The target is a Lipo-like protein from Oscillatoriaceae.

Target sequence: MKTIGSVLAIALSTAALINSTTAIAQSPTTATQFSSVSGTVTYRQRIALPPNALVQVQLQDTSKQDTAAVVIGEQIIPTQGRQVPFPFEINYNSNTINPRNTYTVQARIFVDNKLSFINTNSYPVITNGNPNKVEIVVNQVGSSRQPR

Starting antibody Fv, numbered sequentially along each chain: VH: DVQLQESGPSLVKPSQTLSLTCSVTGDSIEDYLWSWIRKFPGNRLEYMGYVFDETFNVYNPSLKSRISITRDTSKNQYYLDLNSVTTEDTATYYCANGSLDYWGQGTLVTVSA VL: DIVLTQSPATLSVTPGNSVSLSCRASQSIKTFLHWYQQKSHESPRLLIKYASTLMSGIPSRFSGSGSGTDFTLSINSVETEDFGMYFCQQSFDLPYTFGGGTKLEIK

A model of the two together, with the target as the first chain:
């Protein structure tokens, strides 16, 4: 019973679509899968950043309590005279995500090469019902003590 | 009055690891970014990278997995390790602060058999 | 990577005359361009930051100008201590990059 092959035989030029059955690449291939975590970095203070300020955003595996976080992805944003909020997007290989692990986003702002802002709240992402988009608020380092 | 000074070997054999120390005086390294730069024969400068802590270090992609920049705040020092060196790594190596306005004196490292 | 092209490679000048050194970027870097002097056996010294801001302690005969892709370091009335290498450096994007340098030498 030879039904329709004629039409898809014309499409056989695209035999890769295959059909079914066949052409060339009969085996499935394992593809690297990329996903992203996105959002913004901001602070509440009315402080303008100098042009040399840098924003670091890291996607981390923070599952292990007794070791440094594992960096999965990172974006470094030279501010170049821009001010908060700073949009970010970090791509990561989704094949490396363990559903039982805890993944968080950390943000830091360096002013004149000095760490000046860091997030004090956790921003969990990806796993355990957490989103892939977060709005990160950072606070001045040492804000619990008055600077001189 | 921040001052930086490089120290380490002046001769390294190919395939070995080049290891340098930057000693910083006049301020704590703890809250700042710190850089390594090198100058090749022929006056070409290359920015190698910077360090803040074990989760924040940025490396020139040209150096990829060969480079490691680390620090020890208790000694007020930071370090350069460059693996698998070749003669093309012969250069004067400088430590500097993050904005490159304070530099060490530089140390010549020769890579030869 | 952002490429910085300096010209000329060598500039011979009689003391007392004025010179201009060029740095051209492969893409716009706004004003994130810095100038360094390096004399023999010394480390680089920052002269000008952000294209035109003269660093404290640098003689006023030095000045910088430009934005975007085209930058100039000017030295009015060159003095004998001015001879050496001059480098531009961009801090617009990572990795930071340097120009190939201009050698200023006595004519």
């Amino acid at each position: 019973m030879k039904t329709i092959g004629s039409v898809l035989a014309i499409a056989l030029s695209t035999a890769a679509l295959i059909n079914s059955t066949t052409a060339i690449a009969q085996s499935p291939t394992t593809a690297t899968q990329f996903s992203s975590v996105s959002g913004t970095v901001t602070y509440r203070q009315r402080i303008a950043l100098p042009p040399n300020a840098l924003v670091q955003v890291q996607l981390q595996d923070t599952s292990k309590q007794d070791t440094a976080a594992v960096v999965i992805g990172e974006q470094i944003i030279p501010t170049q005279g821009r001010q908060v909020p700073f949009p970010f997007e970090i791509n990561y290989n989704s094949n490396t995500i363990n559903p039982r692990n805890t993944y968080t986003v950390q943000a830091r702002i360096f002013v004149d090469n000095k760490l000046s802002f860091i997030n004090t709240n956790s921003y969990p992402v990806i796993t355990n019902g957490n989103p892939n988009k977060v709005e990160i608020v950072v606070n001045q380092v040492g804000s619990s003590r008055q600077p001189r | 009055d921040v001052q930086l000074q490089e120290s380490g070997p002046s001769l390294v054999k190919p395939s070995q690891t080049l290891s340098l120390t930057c000693s910083v005086t006049g301020d704590s390294i703890e809250d700042y970014l710190w850089s390594w730069i090198r100058k090749f024969p022929g006056n070409r400068l290359e920015y190698m990278g910077y360090v803040f802590d074990e989760t924040f270090n940025v490396y020139n992609p040209s150096l990829k997995s060969r480079i490691s920049i680390t620090r020890d705040t208790s000694k007020n020092q930071y370090y350069l390790d460059l693996n698998s060196v070749t003669t093309e790594d012969t250069a004067t190596y400088y430590c500097a602060n993050g904005s490159l306005d304070y530099w060490g004196q530089g140390t010549l490292v020769t890579v030869s058999a | 990577d952002i490429v910085l092209t300096q010209s000329p490679a060598t500039l011979s000048v009689t003391p007392g005359n004025s010179v201009s050194l060029s740095c051209r970027a492969s893409q716009s870097i706004k004003t994130f361009l810095h100038w360094y002097q390096q004399k023999s056996h010394e480390s680089p010294r920052l002269l000008i930051k952000y294209a035109s801001t003269l660093m404290s302690g640098i003689p006023s005969r030095f000045s910088g100008s430009g934005s975007g892709t085209d930058f100039t370091l000017s030295i009015n009335s060159v003095e004998t201590e001015d001879f050496g290498m001059y480098f531009c450096q961009q801090s617009f994007d990572l990795p930071y990059t340097f120009g190939g340098g201009t050698k200023l030498e006595i004519k």

Every structure and outcome here is a computed prediction, not a laboratory measurement.

## Step 1: VL Phe32 to Tyr

The VL Phe32 to Tyr variant is predicted to bind more strongly. Both rings rest against target Pro51 and Gln80, but tyrosine adds hydrogen bonds to the backbone of target Pro51 and Gly81. Its hydroxyl appears to supply polar anchors without sacrificing packing. This variant becomes the baseline.

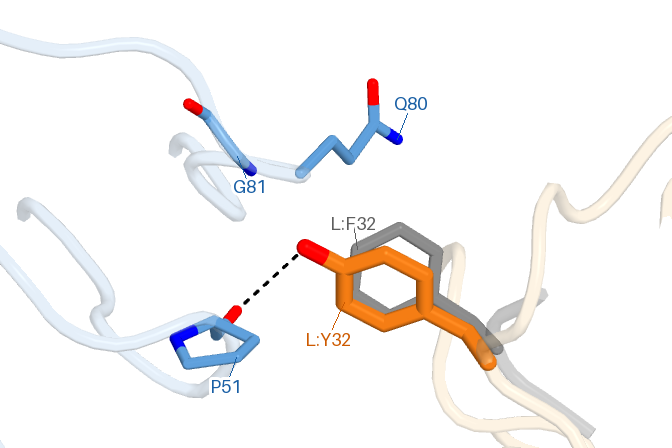
VL Phe32 (gray) to Tyr (orange), with target Pro51, Gln80 and Gly81 (blue). The close-ups each come from a single predicted structure, whose polar contacts are dashed; only those that persist from model to model count as bonds in the text.

## Step 2: VH Asp27 to Asn, Thr55 to Ile

With VH Asp27 to Asn and Thr55 to Ile, the predicted interaction is greatly weakened. The variant cannot be placed reliably on the target. In the baseline, VH Asp27 has no stable contact, whereas VH Thr55 touches target Val71 and hydrogen-bonds to Arg108. Losing the threonine hydroxyl is a plausible cause, though the edits are not separated.

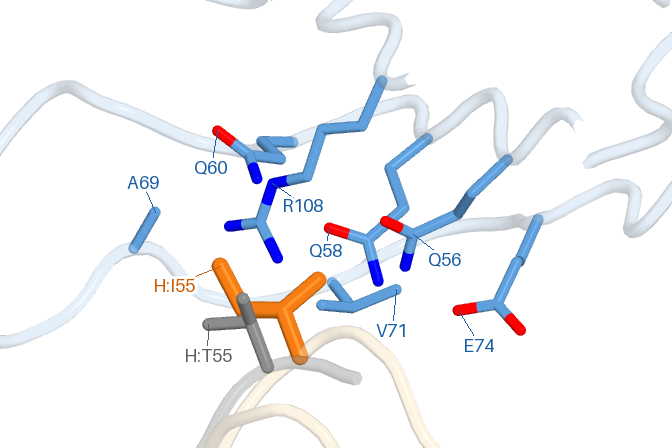
VH Thr55 to Ile, overlaid on the baseline pose near target Gln58, Val71 and Arg108.

## Step 3: VH Asp31 to Met, Ser99 to Asn

Introduced together, VH Asp31 to Met and Ser99 to Asn improve predicted binding. Methionine keeps the contact with target Lys114 and the backbone hydrogen bond with Leu115, and now also packs against that leucine. Serine bonds only to target Asn113, while the asparagine amide reaches Asn52 and Asp112 as well.

Elsewhere, VH Phe56 gains target Leu54 and VH Val58 leaves target Ile76. Either edit could explain the improvement, and both enter the baseline.

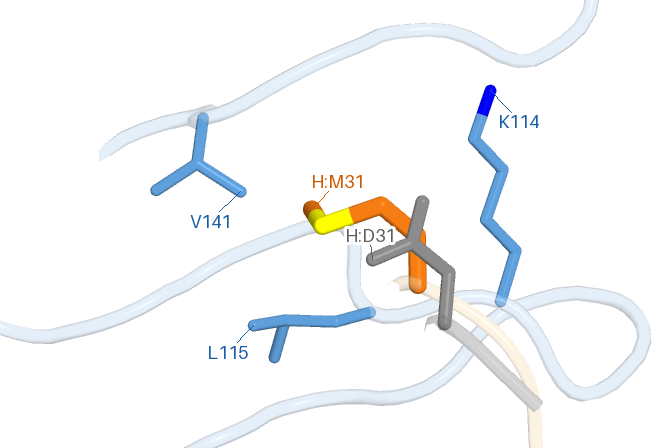
VH Asp31 to Met, with target Lys114, Leu115 and Val141.

## Step 4: VH Phe56 to Met

Consider VH Phe56 to Met. Relative to the baseline, predicted affinity is sharply lowered. Phenylalanine spans target Leu54, Gln56, Ile76 and Phe110, and methionine retains all but Leu54. A flat, rigid ring probably covers this largely hydrophobic strand surface better than a flexible chain.

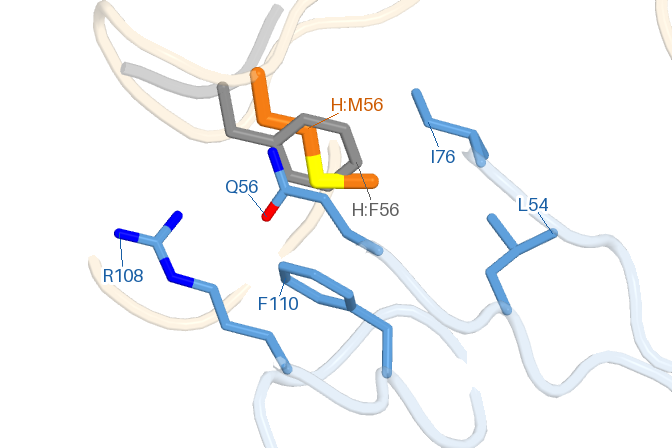
VH Phe56 to Met, with target Leu54, Gln56, Ile76 and Phe110.

## Step 5: VH Leu33 to Tyr

The VH Leu33 to Tyr variant is predicted to bind less strongly. Tyrosine preserves the contacts with target Phe110 and Asn113 and adds Leu54. However, VH Phe56 loses that same leucine, and VH Thr55 loses its bond to target Arg108. The larger residue seems to gain contact at its neighbors' expense.

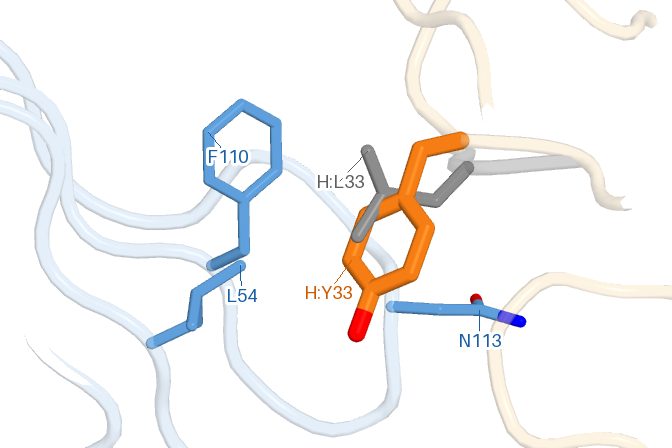
VH Leu33 to Tyr, with target Leu54, Phe110 and Asn113.

## Step 6: VH Phe56 to Trp, VL Phe92 to Ile

In the variant combining VH Phe56 to Trp and VL Phe92 to Ile, the modelled interaction is much weaker. No trustworthy binding geometry emerges. Tryptophan may be too bulky for the patch around target Phe110, or isoleucine may fit poorly against target Gln80, where VL Phe92 sits. Neither edit can be singled out.

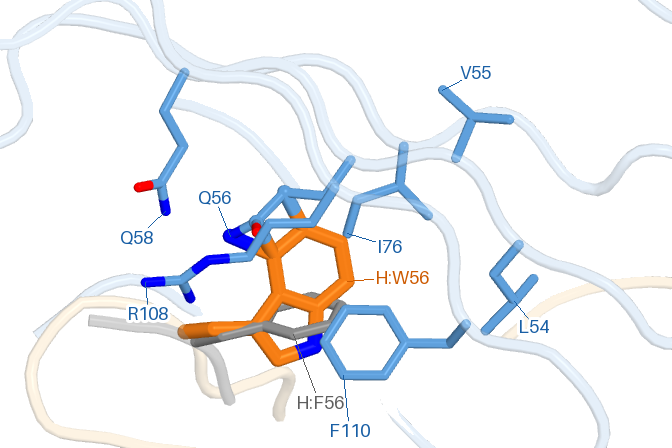
VH Phe56 to Trp, with target Leu54, Gln56, Ile76 and Phe110.

## Step 7: VH Thr55 to Gln

When introduced into the baseline, VH Thr55 to Gln impairs predicted binding. Glutamine still touches target Val71 and reaches the backbone of Ala69, but the hydrogen bond to target Arg108 disappears. As in step 2, the result suggests that a short, hydroxyl-bearing side chain suits this site.

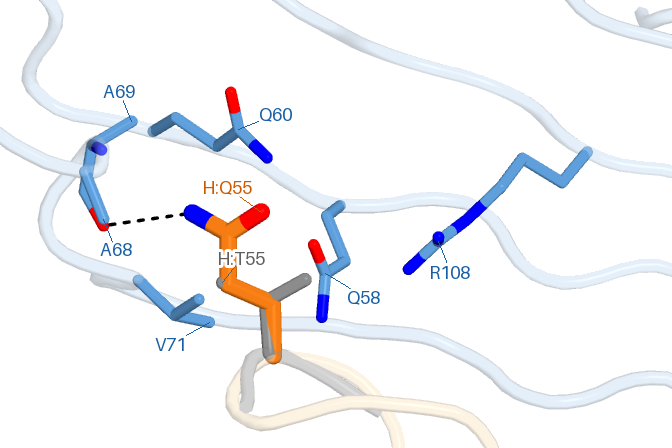
VH Thr55 to Gln, with target Gln58, Ala69, Val71 and Arg108.

## Step 8: VH Tyr50 to Phe, Gly98 to Tyr

Consider VH Tyr50 to Phe together with Gly98 to Tyr. Computed affinity is greatly raised. Either ring at VH position 50 meets target Leu54. At VH position 98, glycine only grazes target Asn113, whereas tyrosine lies against Leu54 and Asn113 and bonds to the latter through its own backbone.

VH Tyr32 and Asn97 also close around target Asn113. VH Asn99 trades its side-chain bonds to target Asp112 and Asn113 for a backbone bond to Asn113. Filling the space left by glycine is an attractive explanation, but neither edit is tested alone. Both join the baseline.

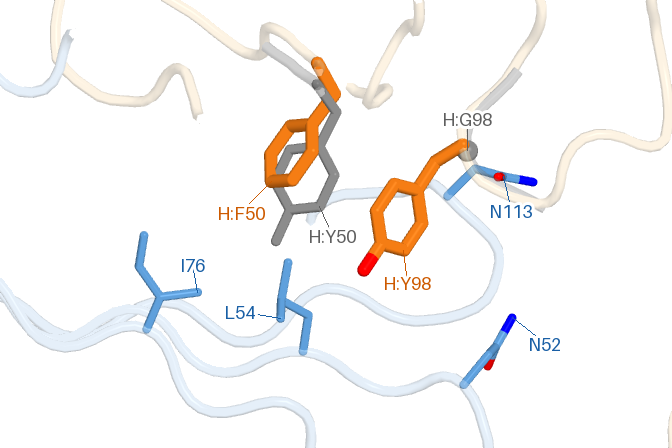
VH Gly98 to Tyr and Tyr50 to Phe, with target Asn52, Leu54, Ile76 and Asn113.

## Step 9: VH Asn99 to Gln

The VH Asn99 to Gln variant is expected to bind about as strongly as the baseline. The longer amide exchanges a hydrogen bond to target Asn52 for one to Asn113 and lies against Asn52 and Asp112. These changes apparently balance, and asparagine stays.

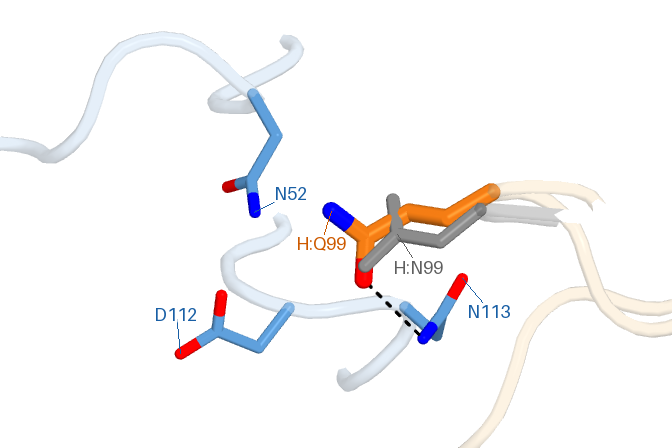
VH Asn99 to Gln, with target Asn52, Asp112 and Asn113.

## Step 10: VH Asp53 to Tyr

In the VH Asp53 to Tyr variant, the predicted interaction is severely weakened. Aspartate forms a salt bridge with target Arg108, which the neutral tyrosine hardly contacts. VH Leu33, Phe52 and Thr55 also lose interactions, suggesting that the charge pair steadies the surrounding interface.

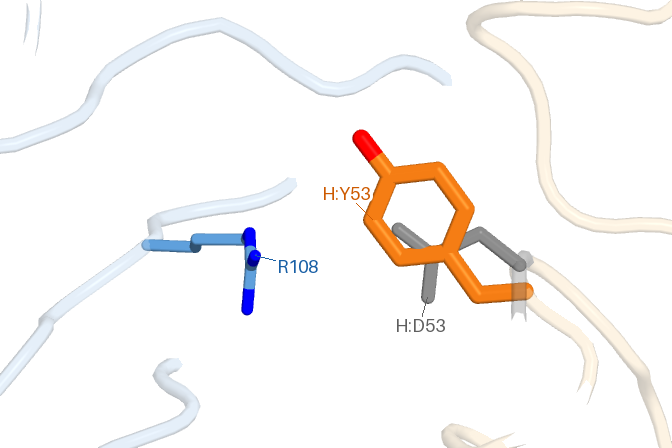
VH Asp53 to Tyr, with target Arg108.

## Step 11: VH Phe50 to Val, Tyr98 to Leu

Introduced together, VH Phe50 to Val and Tyr98 to Leu greatly impair modelled binding. Neither smaller residue reaches target Leu54, although the new leucine holds on to target Asn113. VH Phe56 also loses target Leu54, VH Asn99 its bond to target Asn52, and VL Leu94 its contact with target Pro78. Hydrophobicity alone seems insufficient without the reach of the rings.

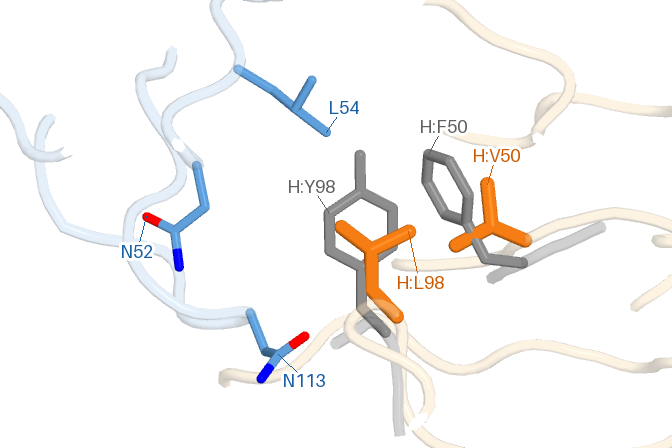
VH Tyr98 to Leu and Phe50 to Val, with target Asn52, Leu54 and Asn113.

## Step 12: VH Asn57 to Ile, Asn99 to His

Consider VH Asn57 to Ile with Asn99 to His. Expected affinity is essentially unchanged. VH position 57 makes no lasting contact in either form. Histidine keeps the hydrogen bonds to target Asn52 and Asn113 and adds some packing, while VH Tyr98 loses its packing against target Asn113. Neither edit is carried forward.

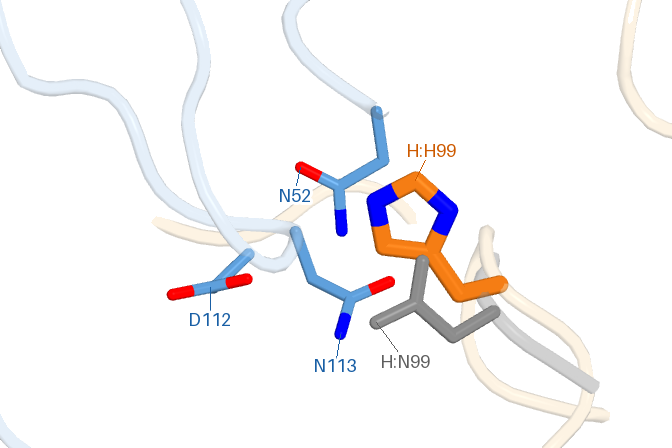
VH Asn99 to His, with target Asn52, Asp112 and Asn113.

## Step 13: VH Met31 to Phe, VL Asp93 to Ile

The variant with VH Met31 to Phe and VL Asp93 to Ile is predicted to bind less strongly. Phenylalanine keeps the backbone bond with target Leu115 but no longer nestles against it, perhaps because a ring adapts less readily than methionine. VL position 93 remains marginal to the interface. The binder also shifts on the target, so the cause is uncertain.

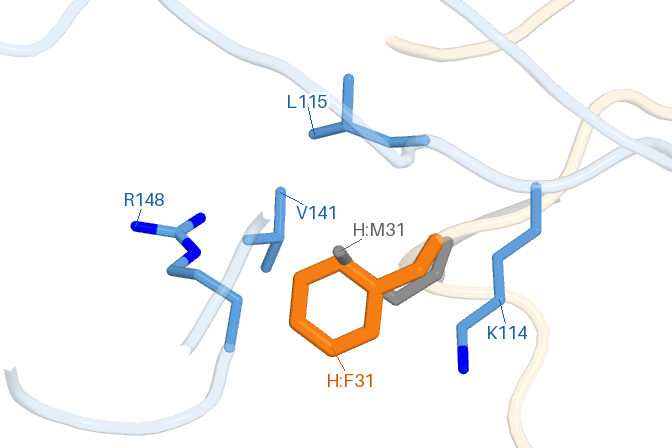
VH Met31 to Phe, with target Lys114, Leu115, Val141 and Arg148.

## Step 14: VH Asp53 to Gln, VL Tyr50 to Asn

With VH Asp53 to Gln and VL Tyr50 to Asn, the computed interaction is greatly weakened. The salt bridge to target Arg108 becomes a hydrogen bond from a neutral amide, and VL position 50 loses target Pro51. The neighboring losses of step 10 recur, which points to the missing charge, although the VL edit may contribute.

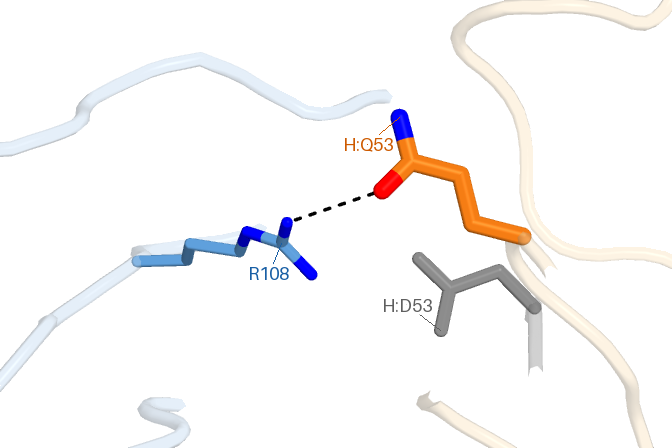
VH Asp53 to Gln, with target Arg108.

## Step 15: VL Tyr32 to Arg

When introduced into the baseline, VL Tyr32 to Arg severely impairs predicted binding. Arginine retains the interactions with target Pro51 but loses those with Gln80 and Gly81, and VH Tyr98 slips off target Leu54. A hydroxyl-tipped ring seems better shaped to bridge these two target loops.

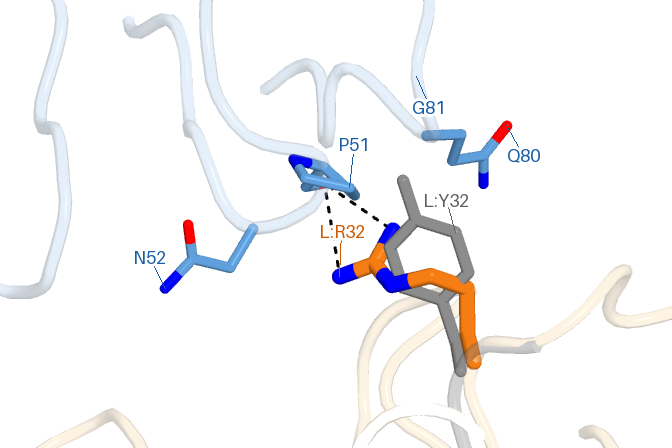
VL Tyr32 to Arg, with target Pro51, Asn52, Gln80 and Gly81.

## The resulting design

The best design is the baseline from step 8, which is predicted to bind far better than the starting antibody. It carries VL Phe32 to Tyr, plus VH Asp31 to Met, Tyr50 to Phe, Gly98 to Tyr and Ser99 to Asn.

Final sequence: VH: DVQLQESGPSLVKPSQTLSLTCSVTGDSIEMYLWSWIRKFPGNRLEYMGFVFDETFNVYNPSLKSRISITRDTSKNQYYLDLNSVTTEDTATYYCANYNLDYWGQGTLVTVSA VL: DIVLTQSPATLSVTPGNSVSLSCRASQSIKTYLHWYQQKSHESPRLLIKYASTLMSGIPSRFSGSGSGTDFTLSINSVETEDFGMYFCQQSFDLPYTFGGGTKLEIK

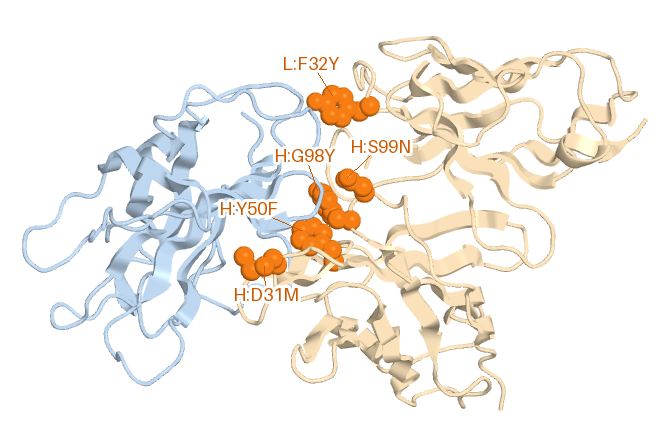
The final complex, with the target pale blue, the binder pale orange and the changed side chains as orange spheres.

On the target's strands, the predictions favor aromatic rings around Leu54, supplied by VH Phe50, Phe56 and Tyr98, with the smaller VH Leu33 against target Phe110. Target Arg108 is best served by the negative charge of VH Asp53 and the hydroxyl of VH Thr55.

The predictions also favor VL Tyr32 between target Pro51 and Gly81 and, less certainly, a flexible VH Met31 beside target Leu115. VH position 99 is more permissive, accepting the polar side chains of Asn, Gln or His.

The edits to avoid, by these predictions, are those that remove the charge or hydroxyl facing target Arg108, replace the interface rings with nonaromatic chains, or add bulk that disturbs a neighbor's contacts.